# A nanobody against a bacterial DUF3467 domain-containing protein

Target sequence: MPGVGDEVPDFYTDQFVMSLSPYGVTCIFYLTSPEPPPPGQPPARKELVRLRMSLEHAKVMAMLMRRQLKEYEHESGATIAIPFALYRDLDLSPDDW

Starting nanobody: QVQLVESGGGLVQAGGSLTLSCVASGRTANIQSIGWFRQAPGKEREFVAAIRWRTGVTNYADSVKGRFTISRDDAKNTVYLQMNSLKPEETAVYYCAATEFFPIYFYPEDFQYWGQGTQVTVSS

In silico complex, binder last:
């Protein structure tokens, strides 16, 4: 598209998967469909973007994201609530925070 | 670089039981989950059960909860699917699959490694 500056893609994402190896991290981001899935099937989803980064970059990003979210909770006096079902489904504990 | 070999399929009467096995070999250190999918003739591959590698946490499709049990033998790098109270509609090829991703849901496309499949036939 000549004459248009490079537009940075701008996504809302509500699902991701990630993998890690000694050579880096791959994150794949999706948007789930609002349409109800057939019984017994997961929601349909659309792949939005794949991000690949070094282990070092991923580590810094995770640390800064966690710090910023913790500061938000502290300053606002609110806890960012995670549904219990999501902790269970992702095999996470509140102690991982 | 990960190989998965299923065994244990066969013919069984409705209401019967069967145990499937999946032996994993190769570079398994990065595997996050191993599970079972099935594909009936003319249908899409569907999730049955999975076990998270590090914690042993299990997940089941709603259609099999209470009847199927997935388990793991760490020493043998083997995953088992115990199938009880089998129904004729559960006739399918059952595939063992493994993923290096941390999925929220168990989509077939998130699994990188697949076995050849083992036929399960449930007669009425």
């Amino acid at each position: 598209m000549p004459g248009v500056g490079d537009e940075v893609p701008d996504f809302y994402t509500d699902q991701f998967v990630m993998s890690l190896s000694p050579y880096g991290v791959t994150c794949i981001f999706y948007l789930t469909s609002p349409e109800p899935p057939p019984p017994g099937q997961p929601p349909a989803r659309k792949e939005l973007v794949r991000l690949r980064m070094s282990l070092e970059h991923a580590k810094v990003m995770a640390m800064l994201m966690r710090r910023q979210l913790k500061e938000y909770e502290h300053e606002s006096g609110a806890t960012i609530a995670i549904p219990f079902a999501l902790y269970r489904d992702l095999d996470l504990s509140p102690d991982d925070w | 670089q990960v190989q998965l070999v299923e065994s244990g399929g066969g013919l069984v009467q409705a209401g019967g039981s069967l145990t499937l096995s999946c032996v994993a070999s190769g570079r398994t250190a990065n595997i996050q989950s191993i599970g079972w999918f099935r594909q009936a003739p003319g249908k899409e591959r569907e999730f049955v059960a999975a076990i998270r590698w590090r914690t042993g946490v299990t997940n089941y499709a709603d259609s099999v909860k209470g009847r199927f049990t997935i388990s793991r033998d760490d020493a043998k790098n083997t995953v088992y699917l115990q199938m009880n109270s089998l129904k004729p509609e559960e006739t399918a090829v059952y595939y063992c699959a493994a993923t290096e991703f941390f999925p929220i849901y168990f989509y077939p496309e998130d699994f990188q490694y697949w076995g050849q499949g083992t036929q399960v036939t449930v007669s009425s």

The site spans the target's strand from Asp14 to Ser19, a proline-rich loop leading to Arg45, and a stretch of helix and loop around Leu90 and Asp91. The nanobody approaches with its CDR2 and CDR3 loops. Numbering is sequential along each chain, with no antibody scheme.

All structures and outcomes here are computed predictions, not measurements. Each trial is compared with the reference, the best design up to that point.

## CDR3 and the target's Arg45

Problem 1. Binder Tyr107 rests on target Pro42, Pro43 and Arg45, and binder Asp110 forms a salt bridge with that arginine. Is a colleague right that Tyr107Asp/Asp110Trp should bind more poorly?

Solution. Yes, the prediction agrees. No reliable pose emerges. Losing the ring, the salt bridge or both could be responsible.

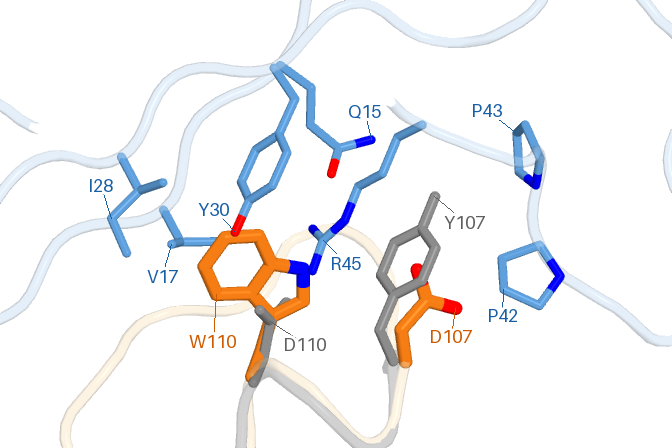
Tyr107Asp/Asp110Trp is laid onto the reference pose near target Pro42, Pro43 and Arg45, with old side chains gray, new ones orange and target residues blue. Each close-up shows one of several predicted models, with close polar atoms joined by dashes; some don't hold up in repeat predictions, and the text doesn't count them.

Problem 2. Binder Glu109 and Asp110 both pair with target Arg45. Would Glu109Pro/Asp110Arg be worth keeping?

Solution. No, predicted binding declines, and the binder cannot be placed with confidence. Removing the acids and putting a positive charge near Arg45 probably turns attraction into repulsion.

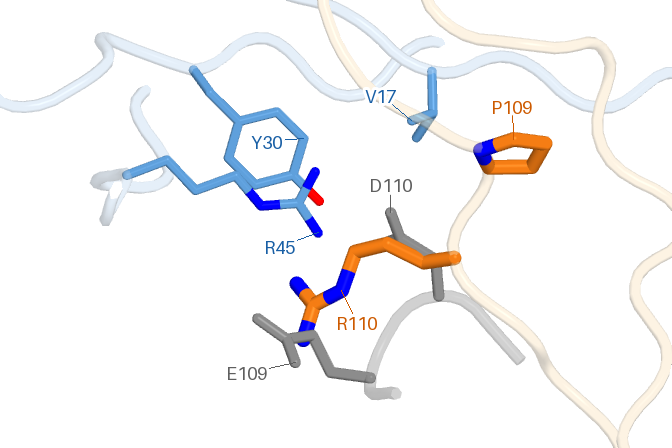
Glu109Pro/Asp110Arg is laid onto the reference pose near target Val17, Tyr30 and Arg45.

## The strand face and the Asp91 loop

Problem 3. Binder Thr55 hydrogen-bonds to target Asp91, while binder Phe101 covers target Val17, Met18, Ser19 and Ile28. Should we expect Thr55Lys/Phe101Leu to improve binding?

Solution. No, expect no meaningful change. Lys55 bonds to Asp91 through its own backbone, without a salt bridge, and Leu101 keeps only Val17 and Ser19. The ring may be dispensable, or the mutations may offset each other.

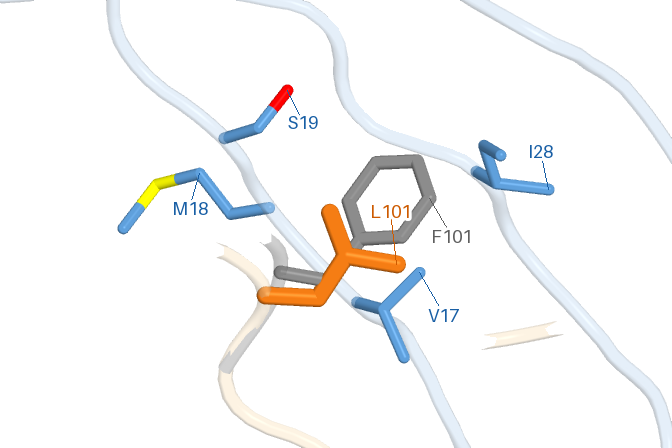
Phe101Leu is shown with target Val17, Met18, Ser19 and Ile28.

Problem 4. Binder Pro103 grazes target Val17 and Leu90, and binder Ile104 leans on Leu90. Does Pro103Val/Ile104Phe undermine the reference?

Solution. No, it is predicted to build on it, and becomes the reference. Val103 settles against Val17, Phe104 spans target Phe16 and Leu90, and binder Phe102 now reaches Leu90 too. Fuller hydrophobic packing is the likely reason, though neither mutation can claim sole credit.

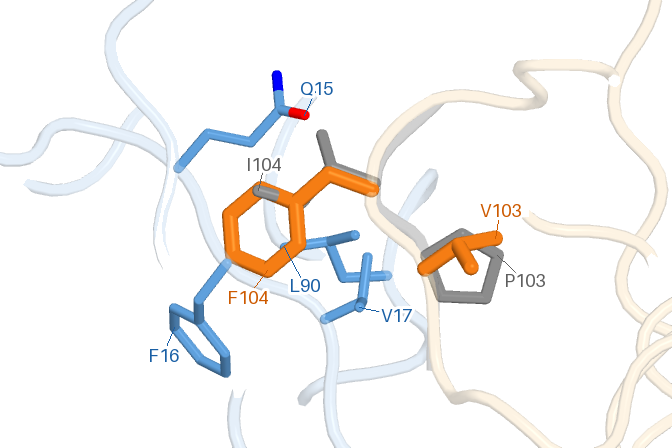
Pro103Val/Ile104Phe is shown with target Gln15, Phe16, Val17 and Leu90.

Problem 5. Binder Val57 lies against target Asp91. Might Val57Lys be expected to bind more poorly?

Solution. No, predicted binding is similar. Lysine also lies against Asp91 but forms no salt bridge, so a nearby opposite charge is apparently not enough.

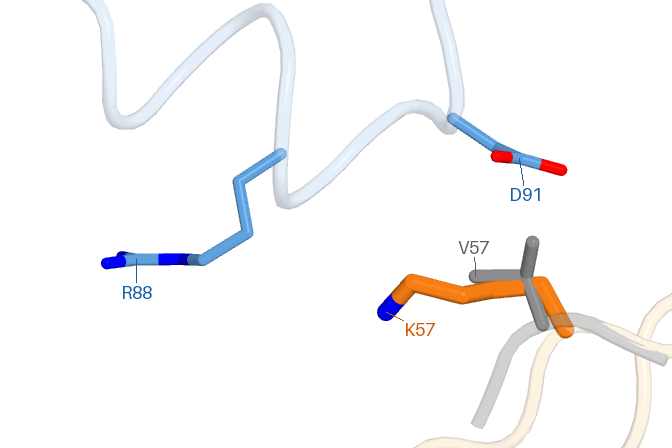
Val57Lys is shown with target Arg88 and Asp91.

## Around the proline-rich loop

Problem 6. Binder Asn59 brushes target Asp89. Binder Tyr107 contacts target Pro42 and Arg45, and hydrogen-bonds to Gln15 and the Pro43 backbone. Does Asn59His/Tyr107Gln weaken binding, as a colleague suspects?

Solution. Yes, according to the prediction, which finds no dependable pose. Tyrosine had more contacts to lose, but this pair cannot settle which mutation matters.

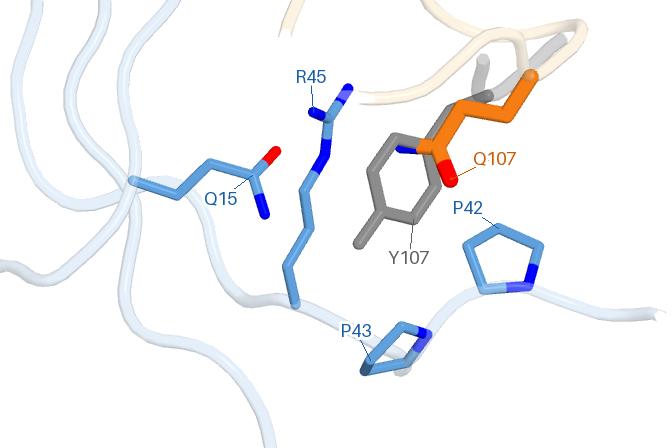
Tyr107Gln is shown with target Gln15, Pro42, Pro43 and Arg45.

Problem 7. Would Tyr107Asn alone, replacing that same ring, be worth adopting?

Solution. No, computed binding declines. Asn107 retains only contact with target Arg45. It is probably too short for tyrosine's hydrogen bonds, and it offers the proline no flat face.

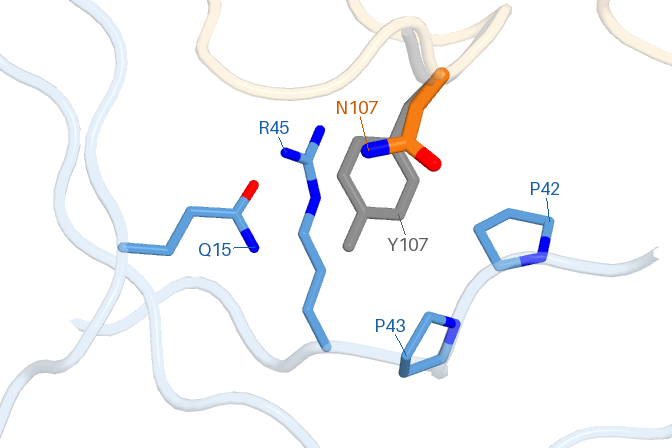
Tyr107Asn is shown with target Gln15, Pro42, Pro43 and Arg45.

Problem 8. If we introduce the longer amide alone, Tyr107Gln, should we expect improvement?

Solution. No, expect a decline, again with an uncertain pose. This mutation suffices to explain trial 6, and suggests that a polar group cannot replace tyrosine's combination of ring and hydroxyl.

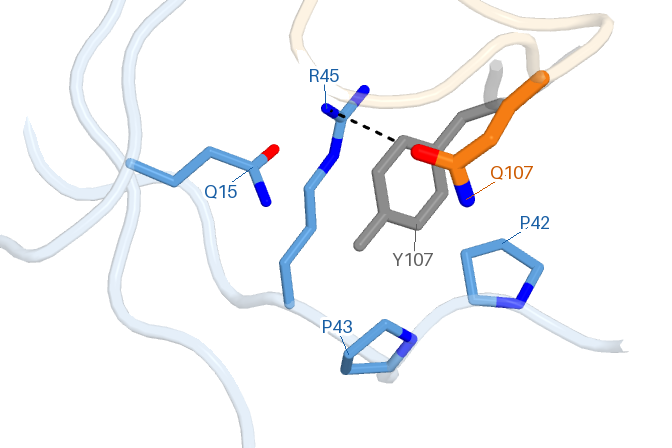
Tyr107Gln is shown beside target Gln15, Pro42, Pro43 and Arg45.

## Across the binding loops

Problem 9. Binder Ile31, in CDR1, has no steady target contact, and Val57 still touches target Asp91. Does Ile31Val/Val57Lys undermine the reference?

Solution. No, it keeps pace in the prediction. Val31 also makes no lasting contact, and Lys57 adds a touch on target Arg88 without evident benefit.

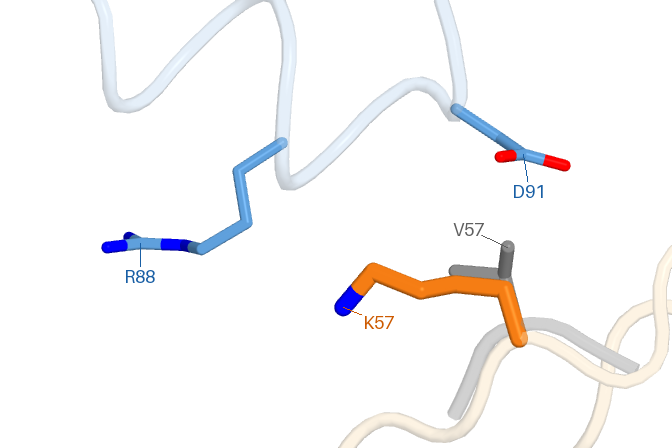
Val57Lys is shown beside target Arg88 and Asp91.

Problem 10. Binder Phe101 still covers target Val17 to Ser19 and Ile28. Might Phe101Ser be expected to bind more poorly?

Solution. No, it should bind better, and becomes the reference. Serine only skims the strand, while binder Arg54 gains a salt bridge to target Asp91 and a hydrogen bond to its backbone. Perhaps a side chain smaller than phenylalanine or leucine lets the binder settle differently; the local contacts do not explain the gain.

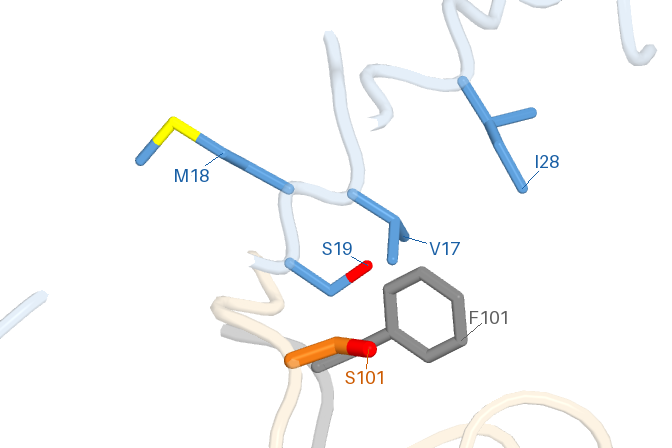
Phe101Ser is shown with target Val17, Met18, Ser19 and Ile28.

Problem 11. Binder Arg54 now holds target Asp91, and binder Tyr105 lies on target Gln15, Pro42 and Pro43. A colleague expects Arg54Asn/Tyr105Asp to bind more poorly. Do you?

Solution. The prediction sides with the colleague. Asn54 loses hold of the target, and Asp105 hydrogen-bonds to Gln15 but leaves the prolines. Binder Arg52 and Thr55 also lose contacts. Either mutation could contribute.

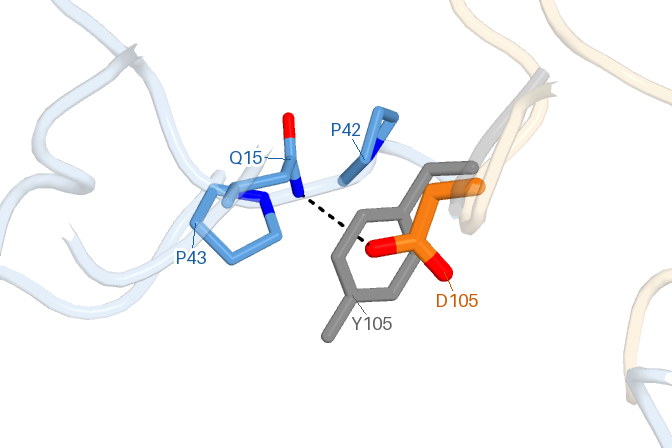
Tyr105Asp is shown with target Gln15, Pro42 and Pro43.

Problem 12. Binder Phe104 nestles against target Gln15, Phe16 and Leu90. Would Phe104Leu be worth keeping?

Solution. No, modelled binding declines. Leucine keeps Phe16 and Leu90 but misses Gln15, and binder Arg52, Arg54 and Thr55 lose contacts with target Leu90 or Asp91. The broad ring may help seat CDR2 as well as CDR3.

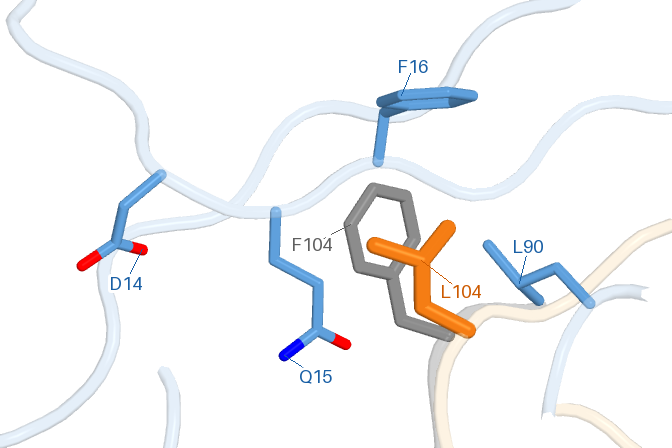
Phe104Leu is shown with target Asp14, Gln15, Phe16 and Leu90.

## CDR2 and neighboring loops

Problem 13. Binder Arg54 still pairs with target Asp91. Should we expect Arg54His to improve the binder?

Solution. No, expect a decline. Histidine makes no steady target contact. Like asparagine, it is shorter than arginine and usually uncharged, which probably leaves it unable to engage the acid.

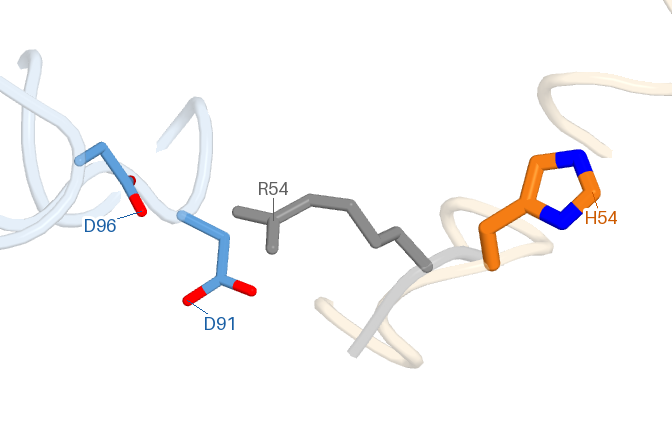
Arg54His is shown with target Asp91 and Asp96.

Problem 14. Binder Thr55 touches and hydrogen-bonds to target Asp91. Does Thr55Arg undermine the reference?

Solution. No, predicted binding improves, giving a new reference. Arg55 forms salt bridges with target Asp91 and Asp96, plus hydrogen bonds involving both backbones. Binder Arg52 gains contact with Asp91, although Arg54 gives up its bonds there. Arginine's long reach and forked tip may achieve what lysine did not in trial 3, though the surrounding design differed then.

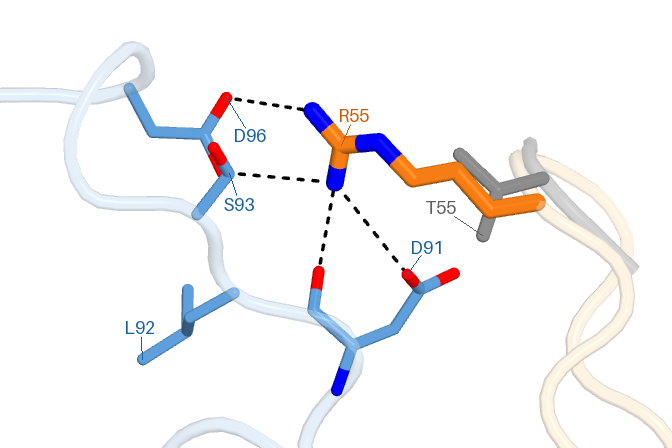
Thr55Arg is shown with target Asp91, Leu92, Ser93 and Asp96.

Problem 15. Binder Asn30, in CDR1, has no persistent target contact. Might Asn30Gly be expected to bind more poorly?

Solution. No, binding should be similar. Glycine also stays clear of the target, so there is probably little to gain or lose.

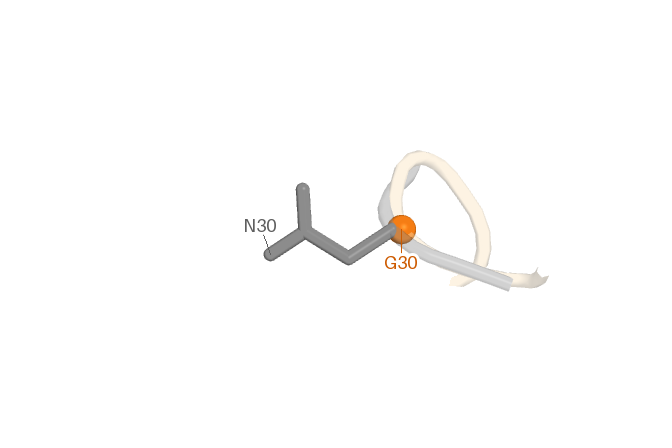
Asn30Gly is shown, with no target residue close enough to draw.

Problem 16. Binder Gln32 has no steady target contact, and Val57 rests on target Asp91. Is a colleague right that Gln32Leu/Val57Ala should bind more poorly?

Solution. No, it is predicted to bind more strongly, and becomes the reference. Ala57 adds a hydrogen bond from its backbone to Asp91, while Leu32 stays off the target. Binder Arg55 gains contact with target Ser93 but loses its Asp91 salt bridge, and binder Asp62 leaves target Gly40. Alanine may allow a closer approach than valine or lysine, but an indirect effect of Leu32 remains possible.

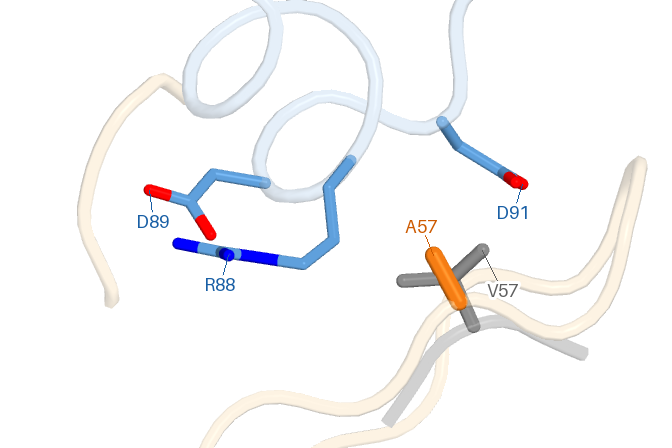
Val57Ala is shown with target Arg88, Asp89 and Asp91.

Problem 17. Binder Arg52 hydrogen-bonds to the backbone of target Asp89 and lies along Leu90 and Asp91. Would Arg52Glu be worth adopting?

Solution. No, predicted binding falls sharply. Glutamate puts a negative charge beside Asp91. Binder Arg55 loses its hydrogen bonds there, and Arg54 loses a salt bridge it now makes with target Asp96. Repulsion probably unsettles the whole loop.

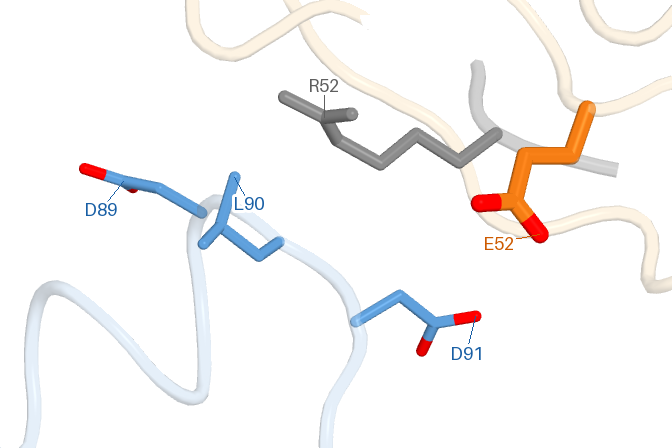
Arg52Glu is shown with target Asp89, Leu90 and Asp91.

Problem 18. Binder Arg55 engages target Asp91, Ser93 and Asp96. Binder Phe102 contacts target Phe16, Met18 and Leu90, and pairs backbone to backbone with Met18. Should Arg55Val/Phe102Leu bring improvement?

Solution. No, expect a decline. Val55 retains contact only with Asp91, and Leu102 only with Met18, backbone bond included. Binder Tyr107 also loses its bond to target Gln15. Lost charge pairing and reduced packing are both plausible causes.

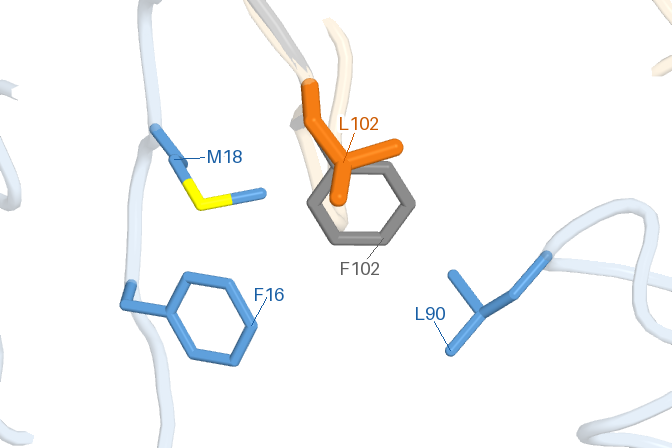
Phe102Leu is shown with target Phe16, Met18 and Leu90.

## The whole interface

The best design comes from trial 16 and carries Gln32Leu/Thr55Arg/Val57Ala/Phe101Ser/Pro103Val/Ile104Phe. It is predicted to bind far better than the starting nanobody, with a confidently modelled interface.

Final sequence: QVQLVESGGGLVQAGGSLTLSCVASGRTANILSIGWFRQAPGKEREFVAAIRWRRGATNYADSVKGRFTISRDDAKNTVYLQMNSLKPEETAVYYCAATESFVFYFYPEDFQYWGQGTQVTVSS

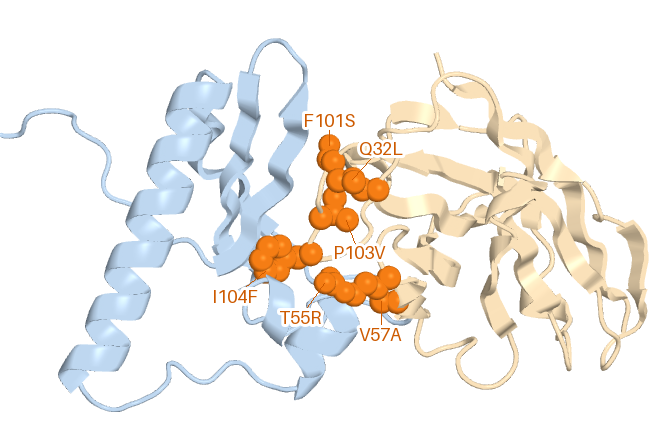
The final complex shows the target in pale blue, the binder in pale orange and side chains that differ from the start as orange spheres.

Facing the target's acidic stretch from Asp89 to Asp96, the predictions favor arginines at binder positions 52, 54 and 55. Ala57 fits alongside, though its benefit appears only together with Leu32.

On the target's strand and Leu90, they favor a hydrophobic cluster of binder Phe102, Val103 and Phe104, with a backbone bond to target Met18. Beside it they prefer small Ser101, which finally hydrogen-bonds to target Ser19.

At the target's prolines and Arg45, they favor binder Tyr107 and support keeping Tyr105, Glu109 and Asp110, although those last three are changed only in pairs.

The predictions warn against shrinking the rings at binder positions 104 and 107, shortening Arg54 to a neutral residue and, above all, placing an acid at position 52 beside the target's Asp91.